User: What surface does this nanobody cover on its target, a winged helix-turn-helix protein from Actinomycetes?

Target: MGRRPEVFVRPLEPEQAQRLVKVTRSTRDRVRSRRAGIVLASVQGRSARDIAVMFAATDSHLREVIHAFNDLGVRSLGPQMQRRPTA

Starting nanobody: QVQLQESGGGLVQAGGSLRLSCAASGRYFNLKDFGWYRQAPGKEREFVATIAVDRETKYADSVKGRFTISRDNAKNTVYLQMNSLKPEDTAVYYCAAKLYNPFATGRYESEYDYWGQGTQVTVSS

A model of the two together, with the target as the first chain:
Amino acid sequence: MGRRPEVFVRPLEPEQAQRLVKVTRSTRDRVRSRRAGIVLASVQGRSARDIAVMFAATDSHLREVIHAFNDLGVRSLGPQMQRRPTA
Amino acid sequence: QVQLQESGGGLVQAGGSLRLSCAASGRYFNLKDFGWYRQAPGKEREFVATIAVDRETKYADSVKGRFTISRDNAKNTVYLQMNSLKPEDTAVYYCAAKLYNPFATGRYESEYDYWGQGTQVTVSS
């Protein structure tokens, strides 16, 4: 049997898809752009494994991005919160 | 998972117009990039036009100002409007598709995973 069940982004309306495409083209906010790319790949039916290779990301990060988007929509993409300060 | 079927080709006099259609099947038409390529007898297949998911378009220099690529997401169809046709436009025209990939440019044949069977366009002098 292998891995846990796949998680996928819910179906998108055309307007949402176009918004995400525009976000992926931004060079100013790489984290937001990366998350939008993950969302678009998932909604197109790519497996978490394929997305992980495509984006050089972990399974847990991909699941986190997908779940957050399904919960909060485009607002889940950003602005990116800073990592907690080291110390 | 994507099947493409071109139509609208035919014989036309120089200076005339044709509109090619490409009907696409499969999921998420609105998340695919599409292109038109053409191949004249004895020549390599060459880029003609591409249209992205956000409708951004790019054209080969040889067709700029004469050809217009468009998409109708409601009909799952891509179009190539060809005006001011010349004998050198004679070729088999292919519709091509790829899943949207933000790292791709849309200009290279190798980026496209799905291809139609082609439609013949013949422009007589």

Model: A mostly helical patch, mixing hydrophobic side chains with glutamines and arginines. All structures and binding outcomes here are computed predictions, not assay measurements. Numbering is sequential along each chain, not by an antibody scheme.

User: Each round builds on the incumbent, the best design so far. How does the nanobody's Y28->T variant, in CDR1, compare with the start?

Model: The start has no reliable pose, so Y28's contacts are unknown. The variant is predicted to bind more weakly. It cannot be placed either, leaving the loss unexplained.

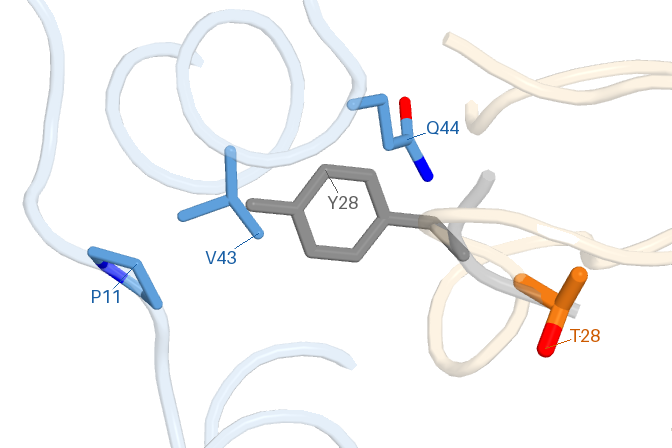
Y28->T near target P11, V43 and Q44, with the old side chain gray, the new orange and target residues blue. The close-ups each come from a single predicted structure, whose polar contacts are dashed; the text counts only contacts that most of the models share.

User: Is N30->G/L31->E/Y100->D/P102->H, across CDR1 and CDR3, expected to increase affinity?

Model: The old contacts are again unknown, and a decrease is expected. No dependable pose emerges, though trading hydrophobic residues for acids may remove useful packing.

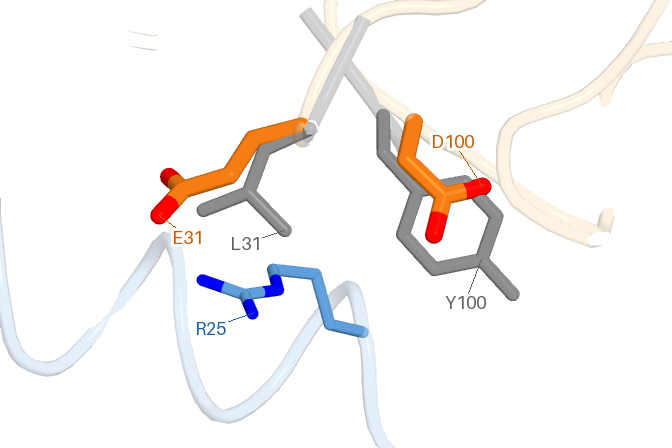
Y100->D and L31->E near target R25, with the old binder overlaid on the new pose.

User: Does Y28->L/D54->S/L99->I/Y100->N, spanning all three CDRs, hold on more tightly?

Model: These residues have no known partners either. The predicted grip loosens, with no trustworthy pose to explain why. The start remains the incumbent.

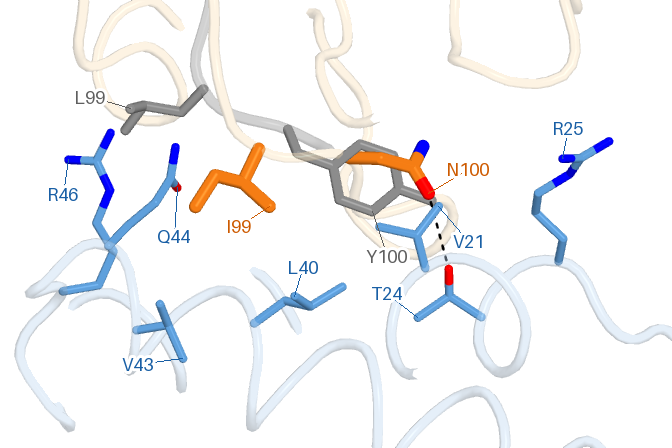
Y100->N and L99->I near target V21, T24, L40, Q44 and R46.

User: Is N30->I an improvement, at a CDR1 position whose contacts are unknown?

Model: Yes, a predicted improvement, and it is kept. A credible pose appears, with I30 against target P14. A hydrophobic side chain probably suits the proline ring better than a polar amide does.

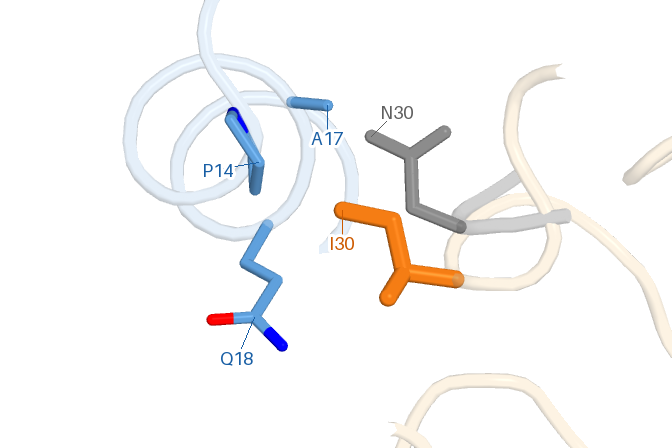
N30->I near target P14, A17 and Q18.

User: In CDR3, F103 rests on target M54 and F55. How does F103->L compare?

Model: It is modelled to bind more tightly and becomes the incumbent. L103 touches only F55, while packing against target T24 passes from binder Y100 to P102. The smaller residue may let the loop settle better.

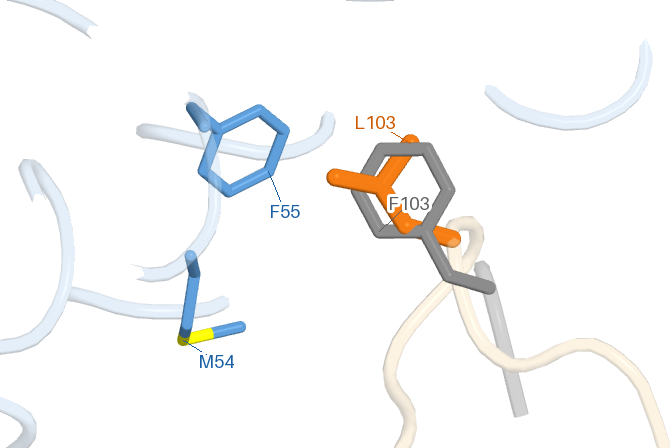
F103->L near target M54 and F55.

User: Should Y28->T/K32->M/D54->Y/Y108->E raise affinity?

Model: Beforehand, binder Y28 touches target V43 and hydrogen-bonds to the L12 backbone. Binder K32 grazes target Q44, D54 in CDR2 forms a salt bridge with target R25, and binder Y108 has no lasting contact. An increase is expected, and all four replacements carry forward.

T28 now meets target Q44, Y54 lies against target R25, and M32 and E108 have no stable partners. Binder I30 swaps packing on target Q18 for a backbone hydrogen bond, and binder L31 gains one to target Q44. CDR1 may sit better, but no single replacement can take the credit.

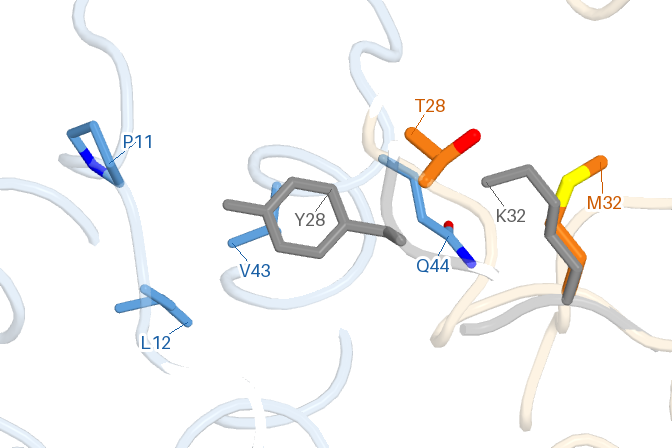
Y28->T and K32->M near target P11, L12, V43 and Q44.

User: L99 in CDR3 contacts target Q44 and R46. Does L99->F tighten the hold?

Model: Seemingly not; the predicted grip loosens greatly. F99 keeps Q44 but loses R46, and binder L31 loses its backbone bond to Q44. The ring may fit poorly enough to disturb CDR1.

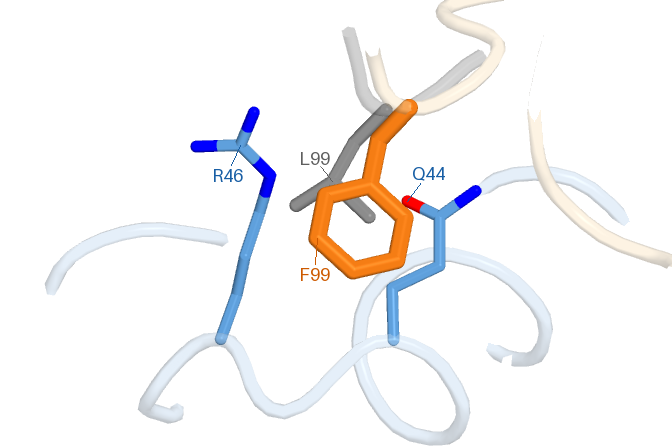
L99->F near target Q44 and R46.

User: With Y54 on target R25, and L99 on target Q44 and R46, is Y54->E/L99->N an improvement?

Model: No, a predicted step backward. E54 touches target V21 and forms a salt bridge with R25, while N99 loses R46. The new charge pair apparently cannot make up for removing tyrosine and leucine, whose effects are not separated here.

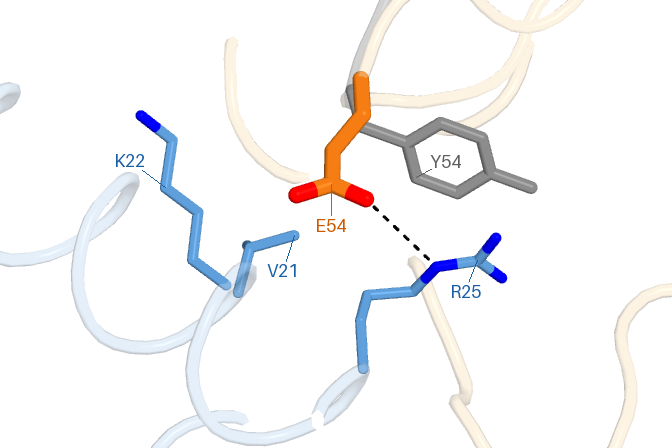
Y54->E near target V21, K22 and R25.

User: How does Y54->F alone fare at that contact with target R25?

Model: It is predicted to bind far more weakly, and the pose becomes uncertain. Only the hydroxyl is removed, so it seems important, although no modelled hydrogen bond explains why.

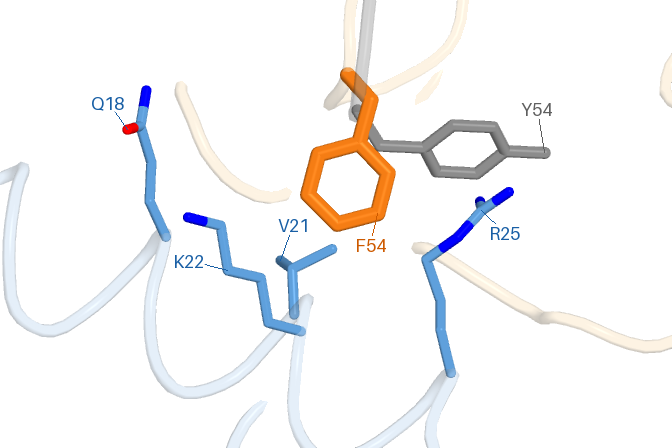
Y54->F near target Q18, V21, K22 and R25.

User: P102 in CDR3 leans on target T24. Is P102->N expected to increase affinity?

Model: No, a large decrease is expected, even though N102 keeps T24 and adds a hydrogen bond to target S33. Proline restricts the backbone, and that may be worth more than the extra bond.

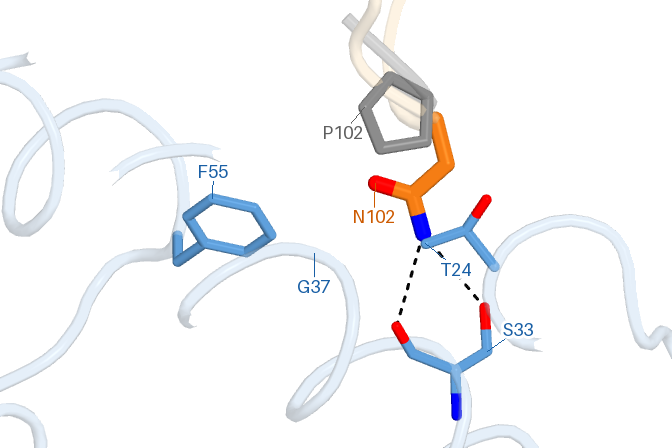
P102->N near target T24, S33, G37 and F55.

User: Does Y54->N/L99->A/Y100->R/N101->D grip more tightly?

Model: In the incumbent, Y54 meets target R25, L99 meets target Q44 and R46, and N101 meets target M54. Y100 lies against target V21 and L40, with a hydrogen bond to T24 and a backbone one to Q44. The variant's computed grip is much looser, and it has no reliable pose. Removing so much packing while adding charges probably undermines the interface.

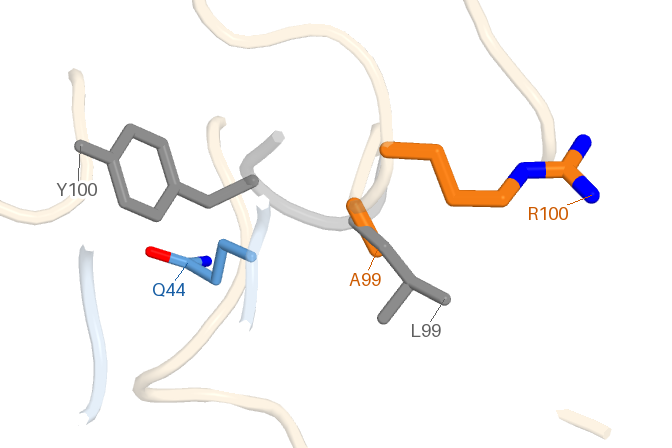
Y100->R and L99->A near target Q44, with the old binder overlaid on the new pose.

User: Back at the leucine against target Q44 and R46, is L99->H an improvement?

Model: No, a predicted setback. H99 only brushes Q44 and loses R46, suggesting that a polar ring cannot reproduce leucine's fit.

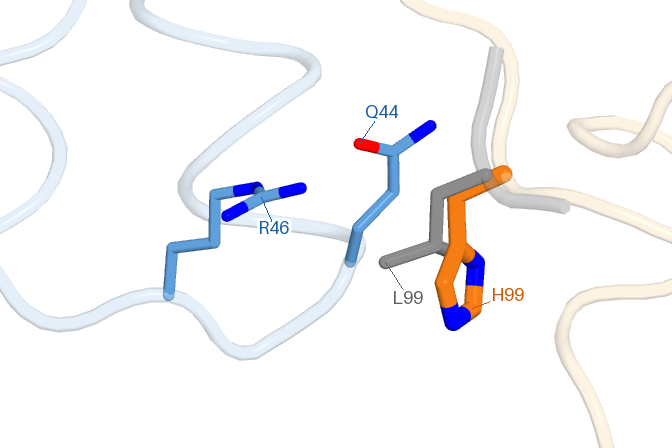
L99->H near target Q44 and R46.

User: V53 in CDR2 sits against target V21. How does V53->L compare?

Model: Its modelled binding is much weaker. L53 still reaches V21, but binder I30 loses its backbone bond to target Q18. The longer side chain may nudge the nanobody out of position.

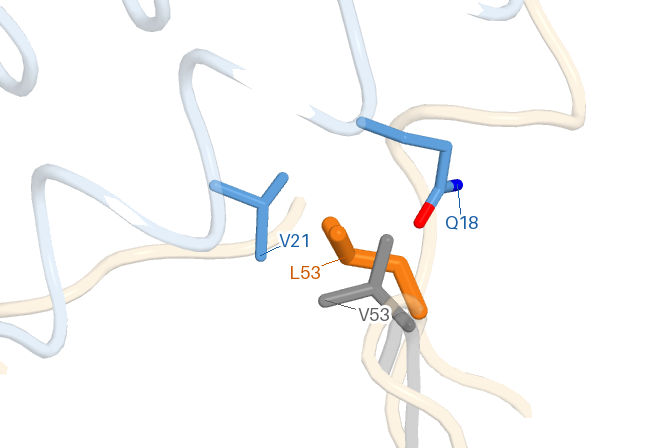
V53->L near target Q18 and V21.

User: Should R27->Y/Y54->N/L99->I/Y100->A increase affinity?

Model: R27 in CDR1 has no stable contact, whereas Y54 meets target R25, L99 meets target Q44 and R46, and Y100 engages target V21, T24, L40 and Q44. A large decrease is expected, and the variant cannot be reliably placed. Losing the Y100 ring is a plausible cause, though it is not isolated.

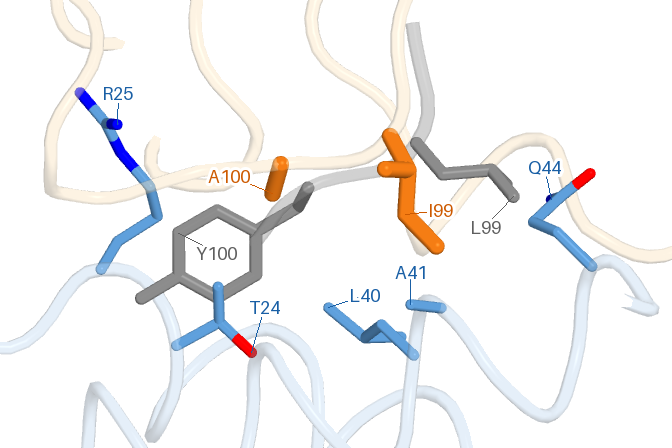
Y100->A and L99->I near target T24, R25, L40, A41 and Q44, with the old binder overlaid on the new pose.

User: Neither A104 nor D113 in CDR3 consistently touches the target. Does A104->S/D113->S hold on more tightly?

Model: Seemingly yes; the predicted hold tightens, and both replacements are kept. Neither serine makes a lasting contact, so the interface offers no explanation. An indirect effect on loop shape or charge is possible.

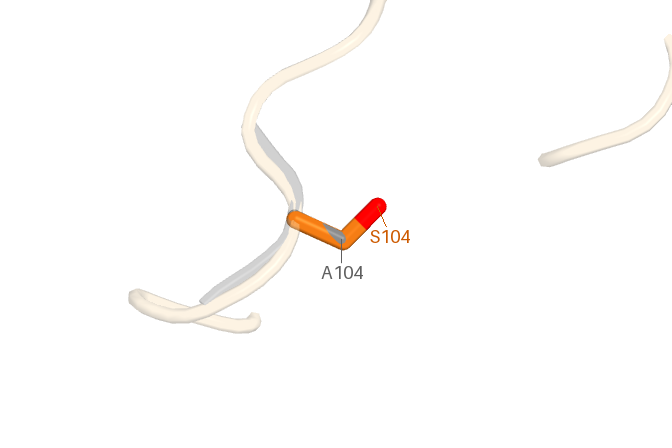
A104->S, with no target residue close enough to draw.

User: Binder I30 touches target P14 and has a backbone bond to Q18, while binder L103 meets target F55. Is I30->L/L103->Y an improvement?

Model: No, it is predicted to fall behind. Both new residues keep those contacts, and binder N101 gains packing on target M54, but binder T28 leaves target Q44. Altered branching or added bulk may shift the loops.

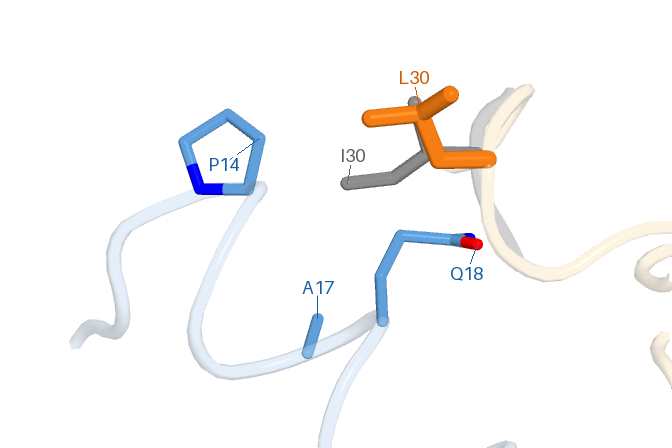
I30->L near target P14, A17 and Q18.

User: How does L99->Y compare, replacing the leucine on target Q44 and R46?

Model: It is predicted to bind more weakly. Y99 keeps Q44 but loses R46, and binder T28 comes off Q44. Again, a ring seems a poorer shape for this spot.

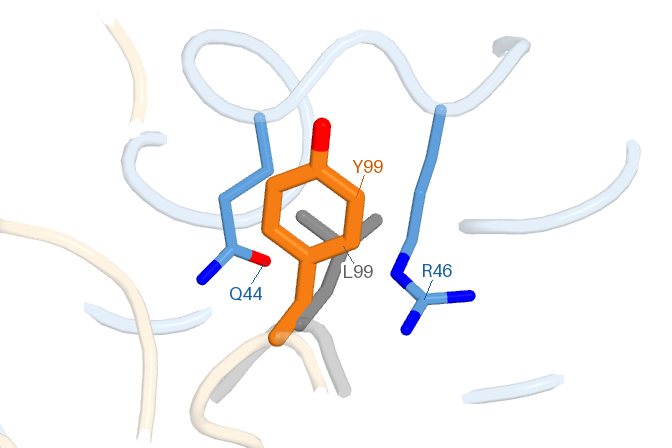
L99->Y near target Q44 and R46.

User: Which design is best overall?

Model: The one carrying Y28->T/N30->I/K32->M/D54->Y/F103->L/A104->S/Y108->E/D113->S. It is predicted to bind far better than the start, with moderate confidence in its interface.

Final nanobody: QVQLQESGGGLVQAGGSLRLSCAASGRTFILMDFGWYRQAPGKEREFVATIAVYRETKYADSVKGRFTISRDNAKNTVYLQMNSLKPEDTAVYYCAAKLYNPLSTGREESEYSYWGQGTQVTVSS

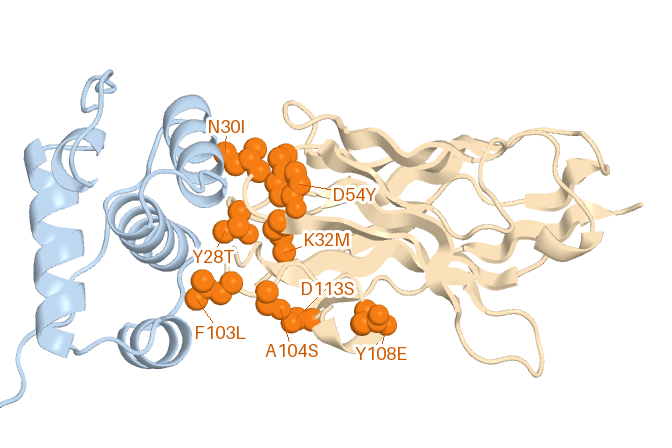
The final complex, with the target pale blue, the binder pale orange and side chains that differ from the start as orange spheres.

User: What does this target want from a binder?

Model: The predictions favor closely fitted hydrophobic packing, supported by backbone hydrogen bonds to target Q18 and Q44. In CDR1, that means isoleucine at 30 against target P14, leucine at 31 against target L40, V43 and Q44, and threonine at 28 beside Q44, though that threonine is favored only alongside other replacements. In CDR2, they favor compact valine at 53 on target V21, and tyrosine at 54, hydroxyl included, on target V21 and R25.

In CDR3, they favor leucine at 99 reaching both target Q44 and R46, rigid proline at 102 on target T24, and leucine at 103 on target F55. Tyrosine at 100 spans target V21, T24, L40 and Q44 and looks central, although it is never replaced alone.

The predictions argue against rings or polar residues at 99, extra length at 53, and giving up well-fitted side chains merely to add a hydrogen bond or salt bridge.